# Minibinder design review: HPr family phosphocarrier protein

Target sequence: MSKKSIVVTKVCEGHDNPIAELVQVACKFDSEITLESDNRKINAKSIMGIMAFNPSDGMSVDIVTKGDDEQEALVAIENFLVCE

Starting binder sequence: SSIEENFKNYARQVAEEKGSEELYEKLIELFEEFLEELEESDDFMEVADEKDEKFDKIVEEAN

The two are predicted to dock like this:
């Protein structure tokens, strides 16, 4: 299991639909990927969940990954949510 | 953007990719149902998982 707390910033790549692209990134990995904020937890591979979670500039999010590629998954999600 | 804008933008994108305006309307109805159930539920992930299944079925049936 890998876990990291980040603060969401603007997506730097100019994505047309960043929420859908985040889910596509998450789906590339075999690991379970959970985003947590306050008392809310969502599956990062869930389009409905991600849209309702609504990662926004300045939001504090815990990224939790669990599986064989958990480290790679965590880096990919962090890079998408934190432009820098 | 707001949660509502997220739903509308994604539903429009999916409907355009499938070439189905009817699909857009069905997805909007699903998102509205989802928001109502979230207001009533303590289990955010369970509601989202249920709606993901409906989402997939609606999109699959569109073509």
């Amino acid at each position: 299991m890998s876990k990291k707390s980040i603060v969401v910033t603007k997506v730097c790549e100019g994505h047309d639909n960043p929420i859908a692209e985040l889910v596509q990134v998450a789906c590339k990995f075999d690991s379970e990927i959970t985003l947590e904020s306050d008392n809310r937890k969502i599956n990062a591979k869930s389009i409905m969940g991600i849209m309702a979670f609504n990662p926004s500039d300045g939001m504090s999010v815990d990224i939790v990954t669990k599986g064989d590629d958990e480290q790679e998954a965590l880096v990919a999600i962090e890079n998408f949510l934190v432009c820098e | 953007s707001s949660i509502e804008e997220n739903f509308k933008n994604y539903a429009r994108q999916v409907a355009e990719e499938k070439g189905s305006e009817e699909l857009y309307e069905k997805l909007i109805e699903l998102f509205e149902e989802f928001l109502e159930e979230l207001e009533e539920s303590d289990d955010f992930m369970e509601v989202a998982d249920e709606k993901d299944e409906k989402f997939d079925k609606i999109v699959e049936e569109a073509n």

All structures and binding outcomes described here are computed, not measured.

## 1. Lys51→Arg and Asp52→Leu

Editing the starting binder with Lys51→Arg and Asp52→Leu is predicted to weaken binding greatly, so the start remains the template. Both original residues lie on helix 3 against target Met48, and binder Asp52 hydrogen-bonds to target Ser46 and the Met48 backbone. The variant has no reliable placement, possibly because a leucine side chain cannot accept those bonds.

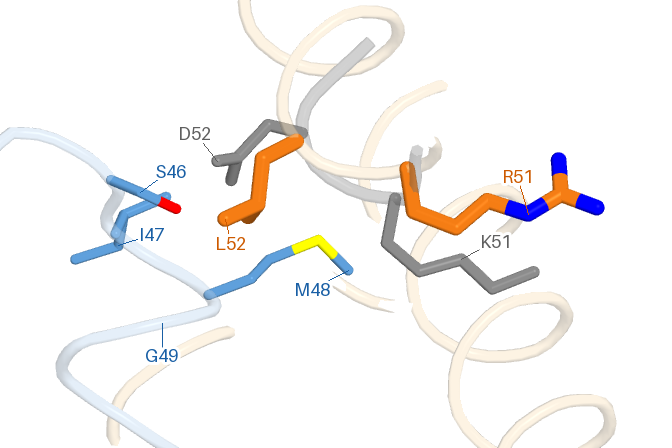
Binder Asp52→Leu and Lys51→Arg beside target Ser46 and Met48, with old side chains gray, new ones orange and target residues blue. These views use one predicted model apiece and draw its polar contacts as dashes; the text counts only contacts that most of the models share.

## 2. Ser2→Met and Lys51→Tyr

With Ser2→Met and Lys51→Tyr, the ranking is essentially unchanged, and neither edit is kept. Binder position 2 still only grazes target Asn54, while tyrosine takes over lysine's contact with target Met48. Binder Ser1 and Gln13 lose their hydrogen bonds to the target, suggesting that these are dispensable.

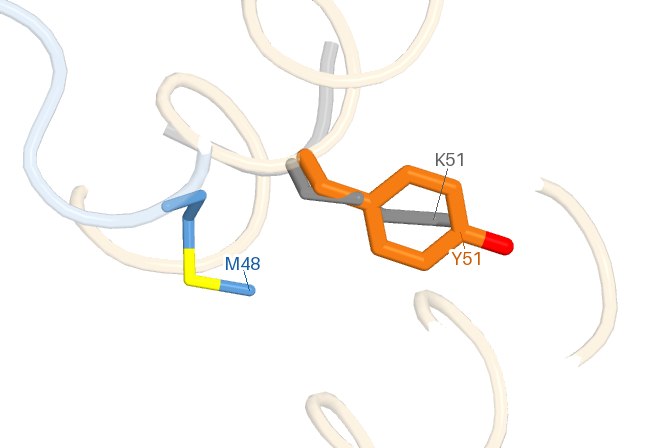
Binder Lys51→Tyr beside target Met48.

## 3. Phe44→Met and Lys51→Tyr

The variant carrying Phe44→Met and Lys51→Tyr ranks higher and becomes the template. On helix 3, Met44 keeps the contacts with target Ile42 and Ala52 and adds Arg40, while binder Tyr51 rests against target Met48. Some contacts near the binder's N-terminus lapse. Flexible methionine may fit the target's strand better than a rigid ring, although neither edit is tested alone.

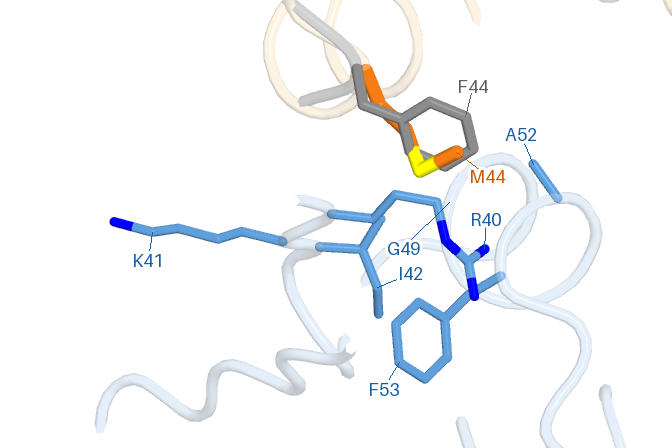
Binder Phe44→Met among target Arg40, Ile42, Ala52 and Phe53.

## 4. Asn6→Thr and Tyr10→Leu

Asn6→Thr and Tyr10→Leu, both on helix 1, are predicted to weaken binding and are dropped. Threonine settles against target Ile19, which asparagine only brushes. Leucine retains tyrosine's contacts with target Ile47 and Met51 but gives up Asn17 and Ala20, so this patch may need the ring's longer reach.

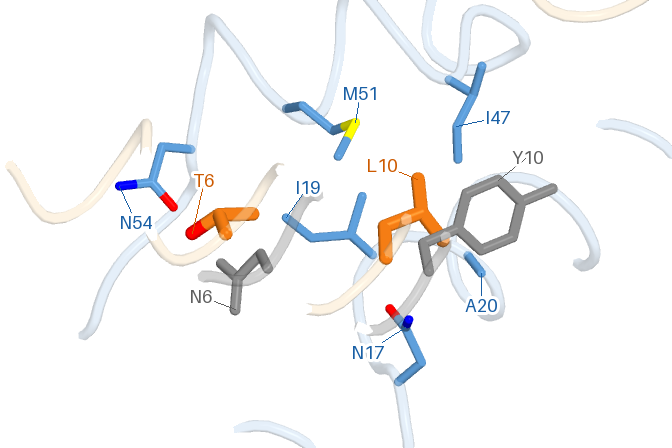
Binder Tyr10→Leu and Asn6→Thr with target Asn17, Ile19, Ala20, Ile47 and Met51.

## 5. Phe34→Ser and Met44→Phe

Combining Phe34→Ser with Met44→Phe ranks far lower, leaving the template in place. No dependable complex emerges. In the template, Phe34 on helix 2 covers target Met48 and Ala52, and binder Met44 meets target Arg40, Ile42 and Ala52. Since the starting binder accommodates Phe44, the likelier cause is the hydrophobic cover lost with small, polar serine.

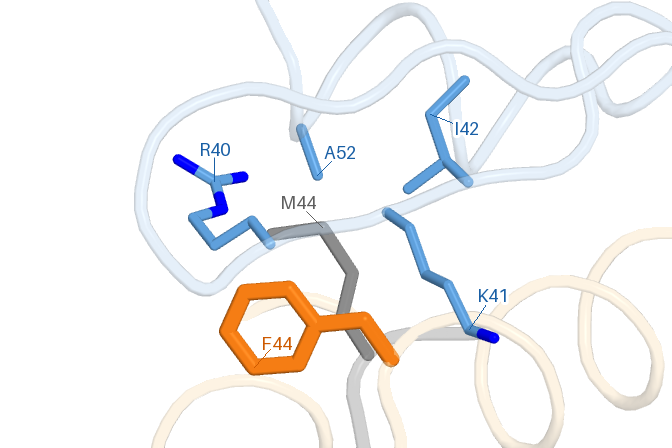
Binder Met44→Phe near target Arg40, Ile42 and Ala52.

## 6. Asn6→Tyr and Met45→Leu

A binder with Asn6→Tyr and Met45→Leu is predicted to bind worse and is set aside. Tyrosine replaces glancing contacts with packing against target Pro18, Ile19 and Met51, plus a backbone hydrogen bond to target Asn17. However, Leu45 on helix 3 loses target Asn43, and binder Tyr10 and Phe31 lose target Met51 and Met48, respectively. Those losses may outweigh the gains.

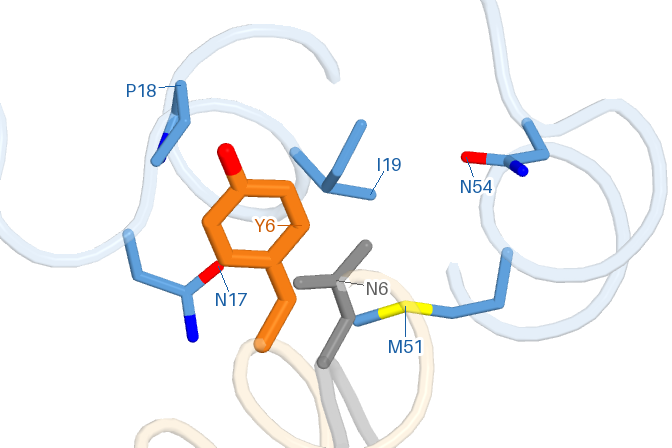
Binder Asn6→Tyr with target Asn17, Pro18, Ile19 and Met51.

## 7. Met44→Tyr and Met45→Glu

Met44→Tyr with Met45→Glu ranks lower, so both methionines stay. Tyrosine holds target Arg40 but loses Ile42 and Ala52. Glutamate merely skims target Lys41, Ile42 and Asn43, where methionine lies snugly. Despite its positive charges, this strand appears to favor nonpolar packing over a complementary charge.

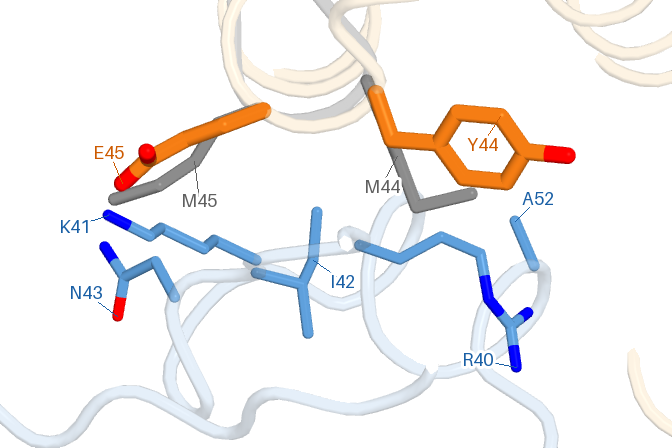
Binder Met44→Tyr and Met45→Glu along target Arg40 to Asn43 and Ala52.

## 8. Met45→His and Ala48→Leu

Predicted binding weakens sharply with Met45→His and Ala48→Leu, and the template stands. Binder Met45 normally lines target Lys41 to Asn43, while Ala48 on helix 3 sits against target Met48. The variant's position on the target is uncertain. Leucine may crowd a space sized for alanine, or polar histidine may suit the strand poorly.

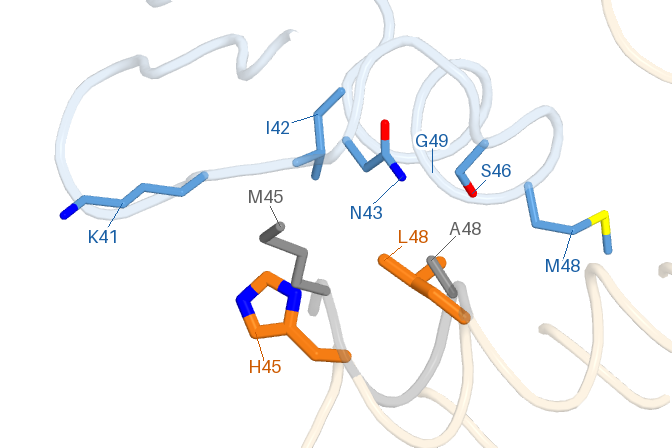
Binder Ala48→Leu and Met45→His near target Lys41, Asn43, Ser46 and Met48.

## 9. Phe7→Met and Ala48→Trp

The pair Phe7→Met and Ala48→Trp ranks far lower and is discarded. Both original side chains touch target Met48, and Phe7 on helix 1 also meets target Met51. Without a trustworthy model of the variant complex, crowding by tryptophan and loss of the phenyl ring both remain plausible causes.

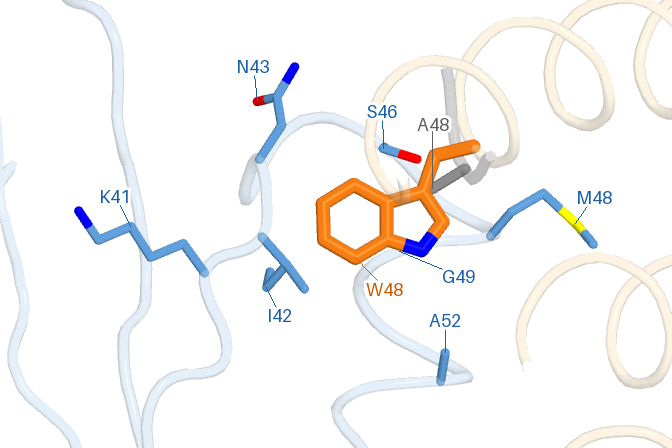
Binder Ala48→Trp with target Ile42, Ser46, Met48, Gly49 and Ala52.

## 10. Ala48→Leu and Asp52→Gly

Together, Ala48→Leu and Asp52→Gly are predicted to weaken binding severely, and neither is retained. The binder again finds no convincing arrangement on the target. Glycine removes the carboxylate that bonds to target Ser46 and the backbone of Ile47 and Met48, and may loosen helix 3. Leucine adds bulk where alanine already touches target Met48.

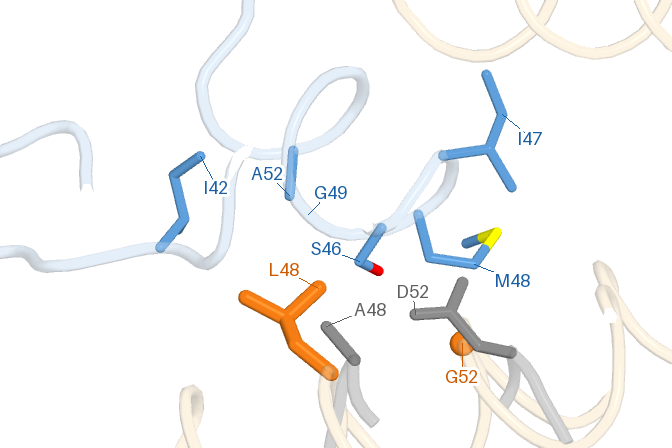
Binder Ala48→Leu and Asp52→Gly beside target Ser46 to Gly49.

## 11. Ile3→Pro and Asn9→Arg

Ile3→Pro and Asn9→Arg are predicted to strengthen binding, and both enter the template. Proline preserves the contact with target Asn54 and sits at the start of helix 1, where its rigid ring is generally tolerated. Arginine turns a faint contact into a hydrogen bond with the target's Asp16 backbone. Binder Asn6 also gains a bond to target Asn54, and binder Leu30 meets target Met48. Either edit could be responsible.

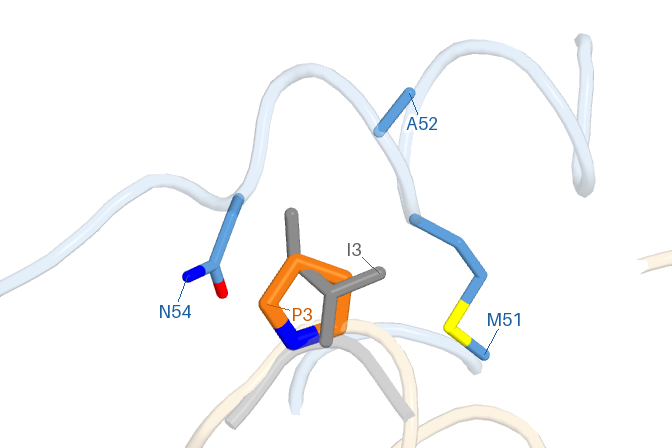
Binder Ile3→Pro near target Met51, Ala52 and Asn54.

## 12. Ser2→Asn and Tyr51→Val

The variant with Ser2→Asn and Tyr51→Val is predicted to bind much worse and is not kept. Binder position 2 loses a marginal contact with target Asn54, while valine, like tyrosine, touches target Met48. These contacts do not explain so large a drop, though short, β-branched valine may support helix 3 less well than lysine or tyrosine.

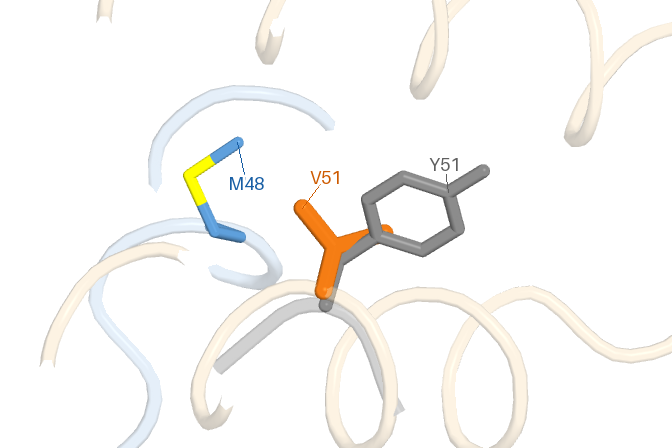
Binder Tyr51→Val against target Met48.

## 13. Ser1→Asn and Pro3→Phe

With Ser1→Asn and Pro3→Phe, the design ranks far lower, so the template is unchanged. Both positions let go of target Asn54, and phenylalanine lies against target Met51 and Ala52 instead. Binder Asn6 loses its bond to target Asn54, and binder Leu30 and Phe31 leave target Met48. The large ring may shift how the helices sit.

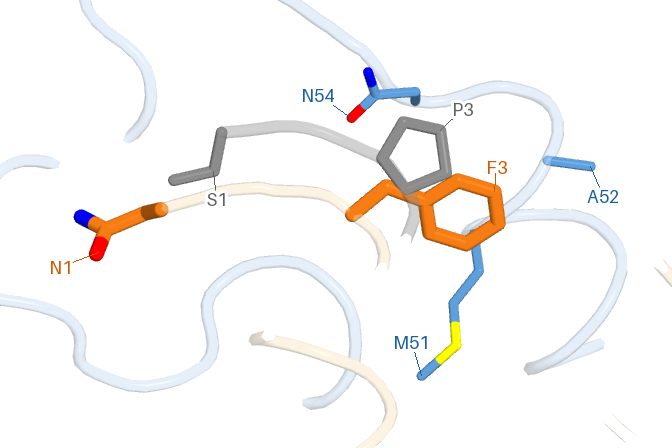
Binder Pro3→Phe and Ser1→Asn with target Met51, Ala52 and Asn54.

## 14. Ile28→Val and Leu35→Met

Ile28→Val and Leu35→Met on helix 2 give a variant that ranks higher and becomes the template. Neither original residue contacts the target consistently. Valine stays clear too, and methionine only brushes target Ala52. The contacts leave the gain unexplained, though packing within the binder could contribute.

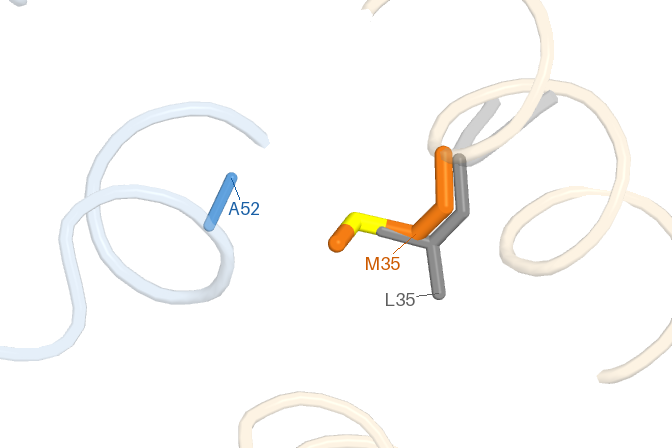
Binder Leu35→Met near target Ala52.

## 15. Met45→Val and Phe55→Trp

A large weakening of binding is predicted for Met45→Val with Phe55→Trp, and both helix 3 edits are dropped. Valine keeps target Lys41 but loses Ile42 and Asn43, while tryptophan keeps target Ile47 but loses Met48. Binder Phe31 also parts from target Met48 and Met51, and binder Met44 from target Arg40. Shrinking one side chain while enlarging the other may tilt the binder.

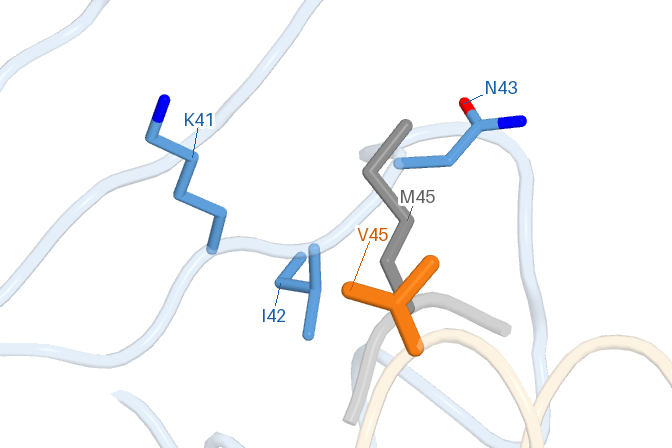
Binder Met45→Val along target Lys41, Ile42 and Asn43.

## 16. Ser2→Met and Lys8→Arg

Ser2→Met and Lys8→Arg leave predicted binding about level, and the template stays. Binder position 2 gives up its slight touch on target Asn54, and position 8 on helix 1 has no lasting target contact with either side chain. Both appear peripheral.

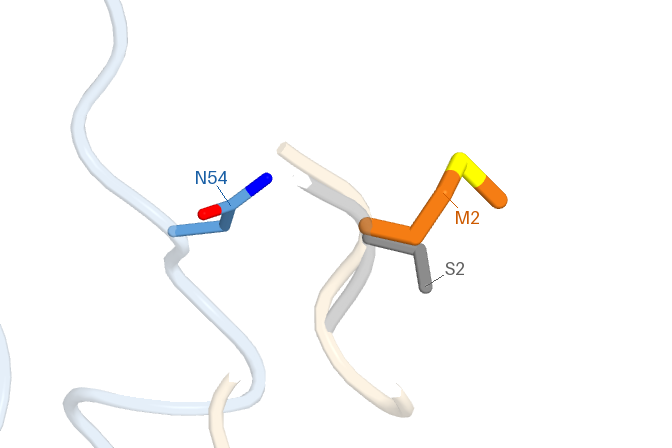
Binder Ser2→Met near target Asn54.

## 17. Asn6→Gly and Asp52→Ala

Asn6→Gly with Asp52→Ala ranks far lower and is not adopted. The variant cannot be placed reliably. The edits remove the side chains that hydrogen-bond to target Asn54 and to target Ser46 and the Met48 backbone, respectively. Losing these polar anchors is a plausible cause, and glycine may also destabilize helix 1.

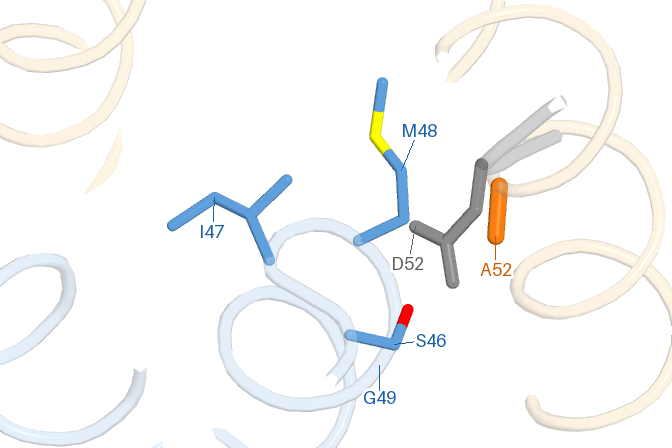
Binder Asp52→Ala beside target Ser46, Ile47 and Met48.

## The resulting design

Variant 14 is the best overall, ranking far above the start with a confidently predicted interface. It carries Ile3→Pro, Asn9→Arg, Ile28→Val, Leu35→Met, Phe44→Met and Lys51→Tyr.

Final binder sequence: SSPEENFKRYARQVAEEKGSEELYEKLVELFEEFMEELEESDDMMEVADEYDEKFDKIVEEAN

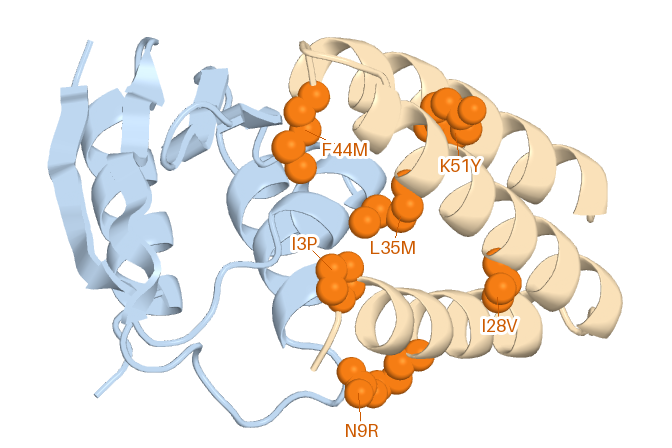
The final complex, with the target pale blue, the binder pale orange and side chains that differ from the start as orange spheres.

## What the predictions favor

The predictions favor a hydrophobic enclosure around target Met48, formed by binder Phe7, Leu30, Phe31, Phe34, Tyr51 and Phe55. Binder Tyr10 extends this largely aromatic surface over target Ala20, Ile47 and Met51.

Beside it, binder Asp52 supplies a short hydrogen-bond acceptor for target Ser46 and the Met48 backbone. Every variant replacing it ranks far lower. Along the target strand from Arg40 to Asn43, long, flexible methionines are preferred at binder positions 44 and 45. Near target Asn54, the favored design has compact Pro3 and polar Asn6.

Because the edits come in pairs, individual preferences remain inferences. With that limit, the predictions argue against bulk at binder position 48, large rings at 3 and 6, valine at 45 or 51, tryptophan at 55, and giving up the aromatic side chains at 7, 10 or 34.